# A minibinder on the strands and helix of an FeS cluster biogenesis domain

The binder covers an exposed strand edge, an adjoining hydrophobic patch and the end of a helix on its target, an FeS cluster biogenesis domain-containing protein from Actinomycetes. All structures and outcomes here are model predictions, untested by experiment.

Target sequence: MLAMTDAAAEAISALTSQDGQQAAGLRFAVREENESGAQLALSIAPAPEDGDQVLGTDSGARVFLEPQAATFLDDKVLDVQQDEQGQLNFAVMQQEG

Starting binder, 81 residues: SRREALAILARTRRAAREARRRMEAGESFISVFMDYRSDFFDGAGAWETEEDPELREELRRAFEDLQDALEGTVQFPPRSQ

The binder's second helix lies across the patch, while its short strand pairs with the target's edge. Substitutions always belong to the binder, and each variant is compared with the parent, the best design so far.

## The patch and the strand edge

The first variant combines Ile30 to Val, Glu71 to Tyr and Thr73 to Arg. Ile30 touches target Leu15, Leu88, Asn89 and Phe90, Glu71 forms a salt bridge with target Arg31, and Thr73 meets target Gln39. The prediction is for weaker binding. Valine loses target Leu15 and Asn89, tyrosine replaces the salt bridge with a hydrogen bond, and Arg73 brings positive charge near target Arg31. Each could contribute.

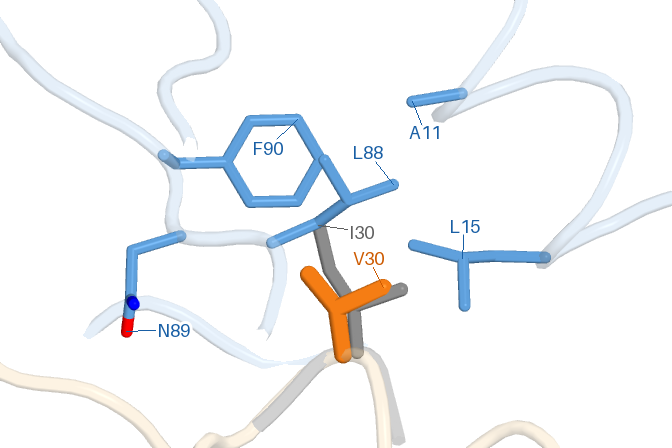
Ile30 to Val near target Leu15, Leu88 and Phe90, with the old side chain gray, the new one orange and target residues blue. These views use one predicted model apiece and draw its polar contacts as dashes; the text counts only contacts that most of the models share.

Arg37 to Leu and Phe76 to Met alter a hydrogen-bond donor to the backbone of target Ala14, Leu15 and Ser17, and a ring among target Ala38, Leu40, Leu73, Lys76 and Val92. The variant shows essentially unchanged predicted binding. Leucine trades those bonds for contact with target Leu15, while methionine keeps the ring's neighbors and adds target Phe72. Either both are tolerated or their effects cancel.

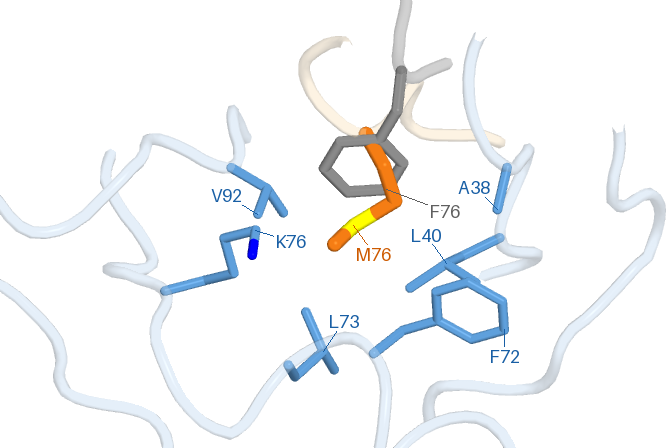
Phe76 to Met among target Leu40, Phe72, Leu73 and Val92.

Phe29 to Arg comes with Phe63 to Trp and Arg79 to Lys. Phe29 nestles among target Leu26, Leu42, Ser43, Ile44 and Phe90, Phe63 rests against target Pro46, and Arg79 lies near the like-charged target Lys76. Modelled binding is worse than the parent's. Trp63 retains its contact and Lys79 reaches target Phe72, but Arg29 merely grazes target Asn89. Vacating the hydrophobic patch is the likeliest cost.

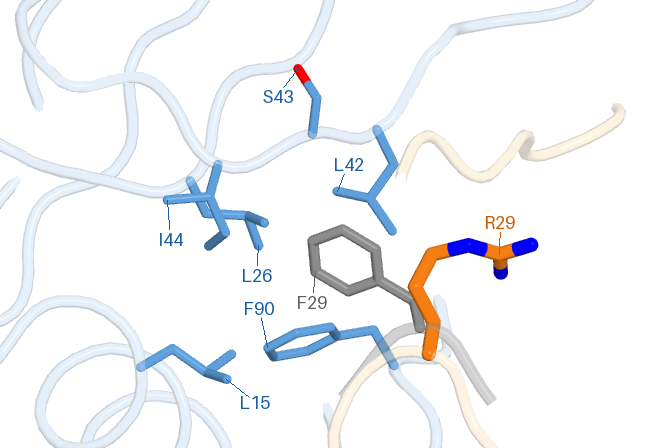
Phe29 to Arg beside target Leu26, Leu42, Ile44 and Phe90.

## The loops and the helix face

Phe63 to Leu, Gln67 to Leu and Pro78 to Thr replace, respectively, a contact with target Pro46, a hydrogen bond to the backbone of target Ile44, and contacts with target Ser36 and Gly37. All told, the variant is expected to bind far more weakly. Leu63 finds no steady partner, Leu67 cannot hydrogen-bond through its side chain, and Thr78 only brushes target Ser36. The losses probably accumulate.

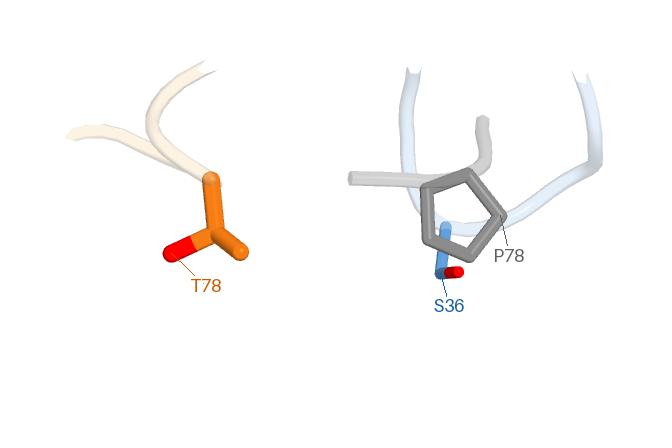
Pro78 to Thr near target Ser36, with the old binder laid onto the new pose.

The next variant has Glu27 to Lys, Phe29 to Leu and Phe41 to Asp. Glu27 skims target Gln87, Phe29 fills the patch, and Phe41 touches target Thr16, Gln18 and Ala24. Here the model predicts much weaker binding. Lys27 stays marginal, Leu29 retains only target Leu42, and Asp41 holds only target Gln18, now with a hydrogen bond. Losing both broad rings plausibly loosens the helix.

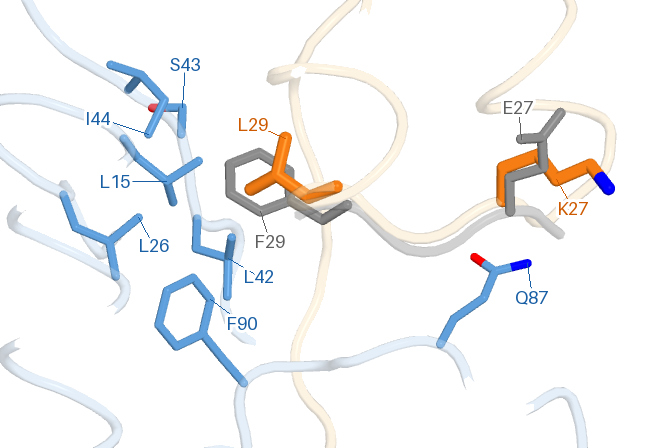
Phe29 to Leu and Glu27 to Lys, with target Leu42, Ile44, Gln87 and Phe90.

Ile30 to Trp, Pro78 to Asp and Arg79 to Tyr change the residues facing target Leu88 and Phe90, Ser36 and Gly37, and Lys76, respectively. The variant shows poorer predicted binding. Despite its size, tryptophan reaches only target Leu15 and Leu88, and the other new side chains make little or no contact. Binder Phe76 also loses its backbone bond to target Ala38, suggesting that the strand frays.

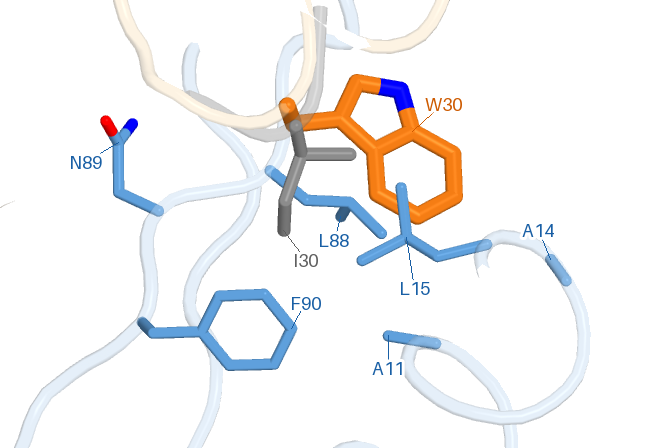
Ile30 to Trp near target Leu15, Leu88 and Phe90.

Phe29 to Val shrinks the ring in the patch, and Thr73 to Tyr enlarges a residue touching target Gln39. Computed binding falls below the parent's. Valine keeps only target Leu42, while tyrosine spreads over target Arg31, Gln39 and Ala41. Binder Phe33 picks up target Leu26 and Leu42, but these gains apparently cannot replace the missing ring.

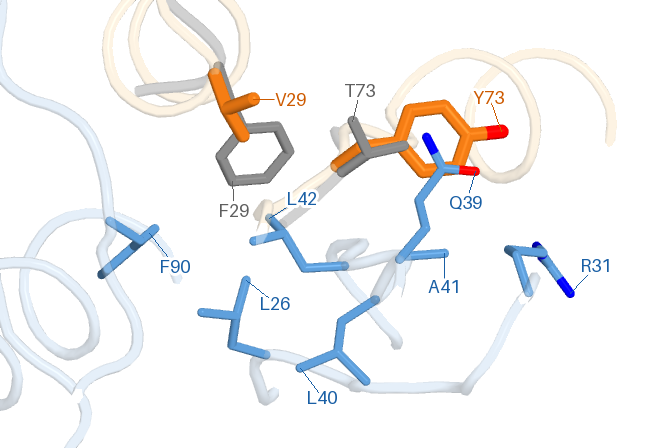
Phe29 to Val and Thr73 to Tyr, with target Arg31, Gln39, Leu42 and Phe90.

## Where helix and strand meet the target

Phe33 to Trp and Phe41 to Leu accompany Val74 to His. Phe33 spans target Leu15 and Ile44, Phe41 covers target Thr16, Gln18 and Ala24, and Val74 touches target Val92 while pairing with the backbone of target Leu40. Overall, the variant is predicted to bind far more weakly. Trp33 keeps its partners, Leu41 retains only target Gln18, and His74, still paired, shifts to target Leu42. A polar ring probably suits these nonpolar surroundings poorly, and binder Arg37 also loses bonds to the target helix.

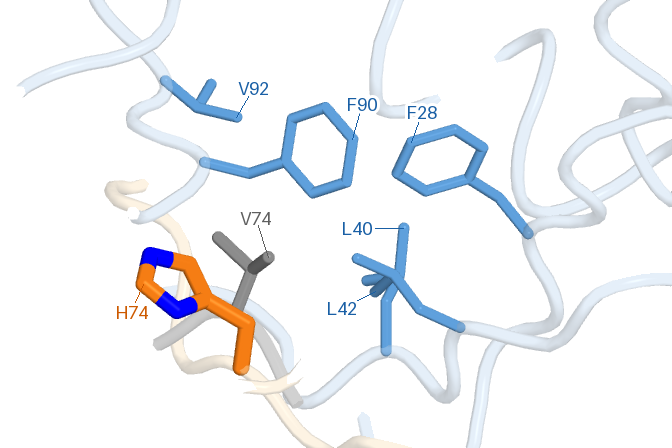
Val74 to His among target Phe28, Leu40, Leu42 and Val92.

Ser28 to Glu, Phe29 to Tyr, Phe33 to Tyr and Glu71 to Ile arrive together. Ser28 hydrogen-bonds to target Gln87 and the backbone of target Leu88, both rings lie against target Ile44, and Glu71 pairs with target Arg31. The result is much weaker predicted binding. The model cannot place this binder reliably, so no new contacts can be assigned. Burying hydroxyl groups while disrupting polar anchors is a possible cause.

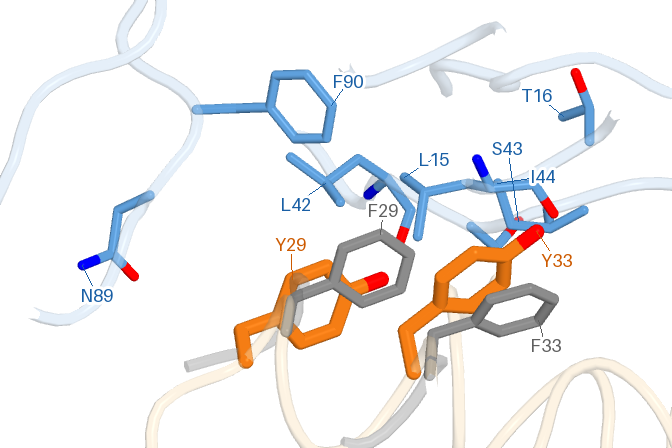
Phe29 to Tyr and Phe33 to Tyr near target Leu15, Leu42 and Ile44, with the variant laid onto the earlier design's pose.

Ser31 to Thr alters a residue scarcely reaching target Gln87, and Phe33 to Tyr alters the ring between target Leu15 and Ile44. The variant shows poorer computed binding. Thr31 hydrogen-bonds to target Gln87. Tyr33 bonds to the backbone of target Leu15, while binder Arg37 loses its own bond there. The hydroxyl may simply displace an existing partner, gaining little for the cost of shedding water.

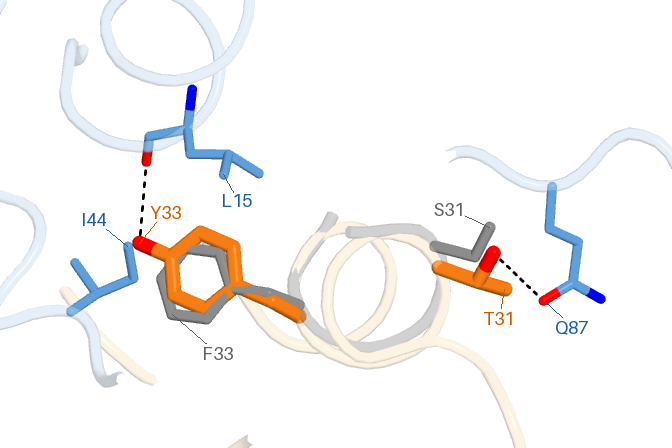
Phe33 to Tyr and Ser31 to Thr, with target Leu15, Ile44 and Gln87.

Phe33 to Asp, Arg37 to Lys and Val74 to Leu replace that same ring, the donor to the target helix's end, and the contact with target Val92. Predicted binding is better than the parent's, and this variant becomes the parent. Asp33 makes only faint contact, and Lys37 keeps the backbone bonds to target Ala14 and Ser17. Leu74 stays paired and reaches target Phe28 and Leu42. Fuller hydrophobic packing there may explain the gain, although no substitution is tested alone.

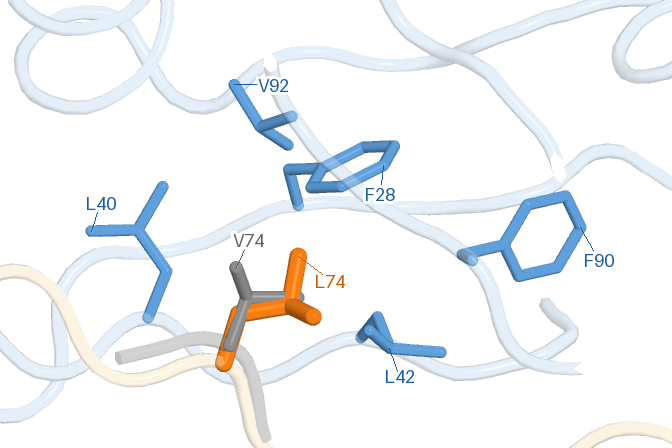
Val74 to Leu among target Phe28, Leu40, Leu42 and Phe90.

## The end of the paired strand

Asp33 to Phe joins Ala69 to Gly, Gln75 to Leu and Phe76 to Tyr. Asp33 grazes target Leu15 and Ile44, Ala69 has no steady contact, Gln75 meets target Gln39, and Phe76 touches target Ala38, Leu40, Phe72 and Val92. In sum, the variant is expected to bind more strongly, and all four substitutions carry forward.

Phe33 restores close packing, Gly69 remains out of contact, and Leu75 keeps target Gln39. Tyr76 lies against target Phe72, Lys76, Val92 and Met93 and hydrogen-bonds to target Gln94. The restored ring and a hydroxyl with an available partner are both plausible contributors.

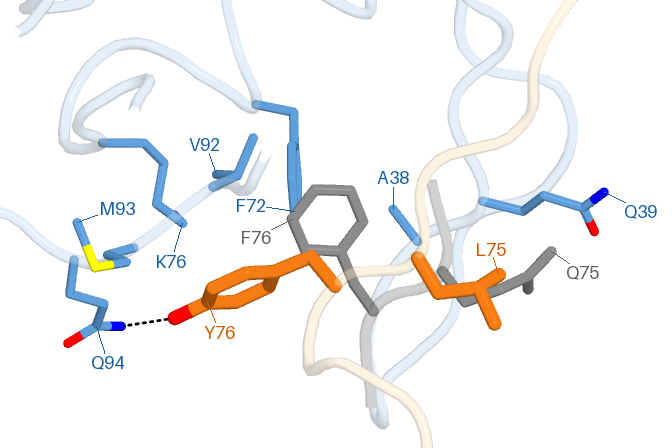
Phe76 to Tyr and Gln75 to Leu, with target Gln39, Phe72, Val92 and Gln94.

Phe33 to Tyr returns with Gln67 to Arg, Tyr76 to Arg and Pro77 to Glu. Phe33 and Tyr76 hold the contacts just described, Gln67 bonds to target Ile44, and Pro77 skims target Ser36 and Gly37. The model points to far weaker binding. Tyr33 again bonds to target Leu15, but Arg67 loses its hydrogen bond, Glu77 has no steady partner, and Arg76 gives up both packing and backbone pairing. The strand's end probably comes loose.

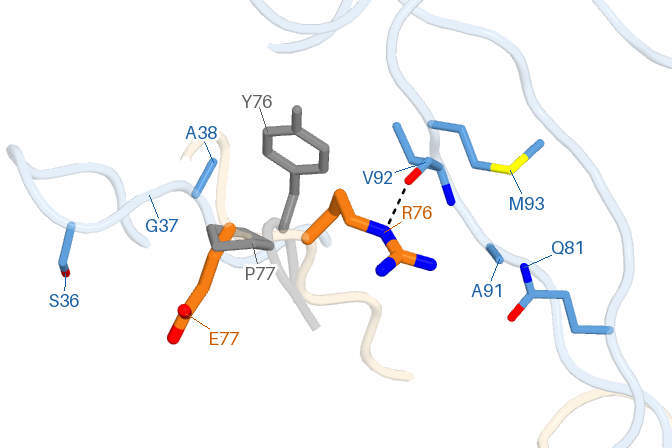
Tyr76 to Arg and Pro77 to Glu, with target Ser36, Ala38 and Val92.

## Around target Ile44 and Pro46

Another variant combines Ile30 to Leu, Phe40 to Leu, Gln67 to Tyr and Glu71 to Asp. The old residues contact, respectively, the target's Leu88 and Phe90 region, Ile44 and Pro46, the Ile44 backbone, and Arg31. It shows much poorer predicted binding. Leu30 adds target Ala11 and Val80, and the hydrogen bond and salt bridge survive. However, Leu40 disengages and binder Phe29 loses target Ser43 and Ile44, suggesting looser packing on that side.

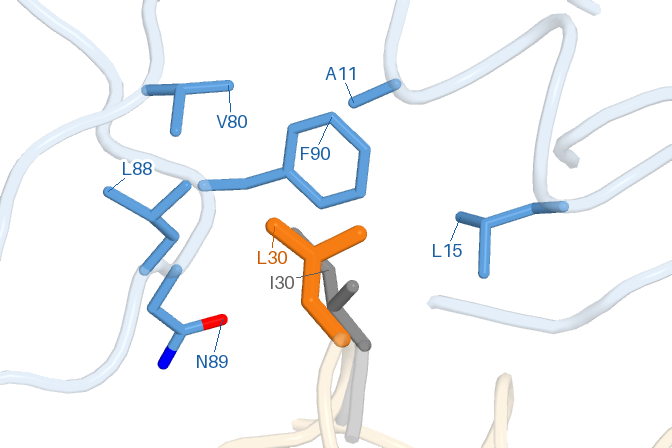
Ile30 to Leu among target Ala11, Leu15, Val80 and Phe90.

Ala44 to Leu and Glu64 to Tyr change residues that lack steady contact in this parent. Modelled binding exceeds the parent's, and both are kept. Leu44 reaches target Pro46, which binder Phe40 relinquishes, while Tyr64 stays out of contact. The longer aliphatic side chain may cover the proline ring better; the contacts reveal no role for the tyrosine.

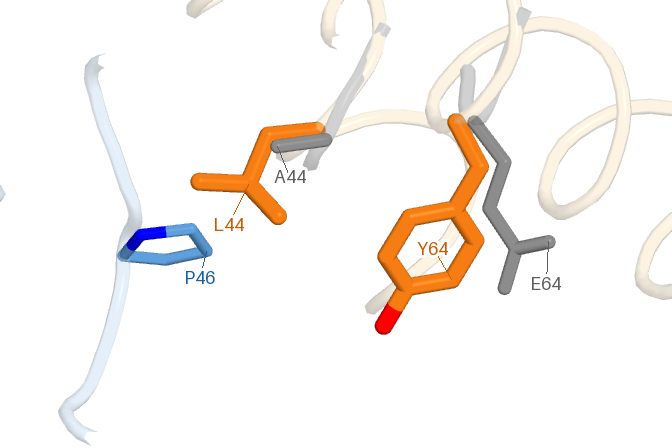
Ala44 to Leu and Glu64 to Tyr, with target Pro46.

Ser31 to Asn and Phe40 to Leu replace a faint contact with target Gln87 and a ring against target Ile44. On balance, the variant is predicted to bind more weakly. Asn31 meets target Gln87 and Leu40 keeps target Ile44, but binder Phe29 loses target Ser43, as it did with the earlier Leu40. The ring may help seat the helix, though these small changes explain little.

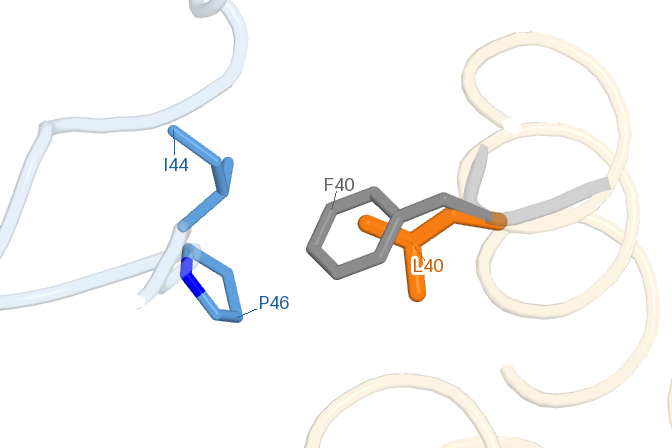
Phe40 to Leu beside target Ile44 and Pro46.

## What the target asks of a binder

The best design carries Lys37, Leu44, Tyr64, Gly69, Leu74, Leu75 and Tyr76, and its predicted binding is far better than that of the starting binder.

Final sequence: SRREALAILARTRRAAREARRRMEAGESFISVFMDYKSDFFDGLGAWETEEDPELREELRRAFYDLQDGLEGTLLYPPRSQ

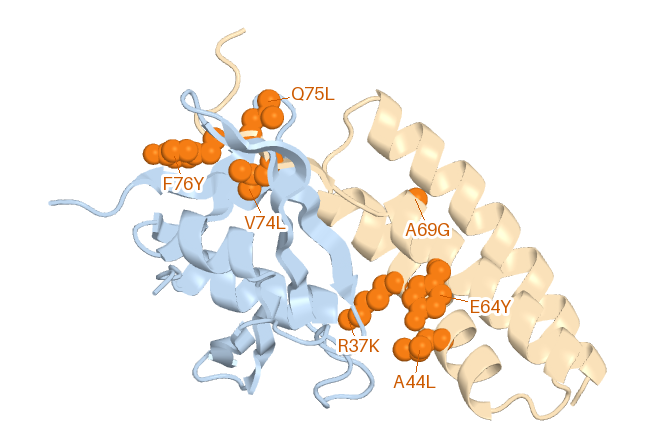
The final complex, with the target pale blue, the binder pale orange and side chains that differ from the start as orange spheres.

Because substitutions come in groups, individual preferences remain inferences. On the binder's second helix, the predictions favor Phe29 and Ile30 in the hydrophobic patch, Phe40 and Phe41 alongside, and leucine at 44 against target Pro46. Position 33 does best with phenylalanine but appears to tolerate aspartate. The favored polar anchors are binder Ser28, Lys37, Gln67 and Glu71, although the bonds from position 37 seem dispensable.

Along the binder's strand, the predictions favor backbone pairing with target Ala38, Leu40 and Leu42, leucine at 74 facing nonpolar neighbors, and tyrosine at 76 reaching target Gln94. They disfavor replacing binder Phe29, shrinking the rings at 40 and 41, tyrosine at 33, histidine at 74, arginine at 76 and losing the prolines after the strand.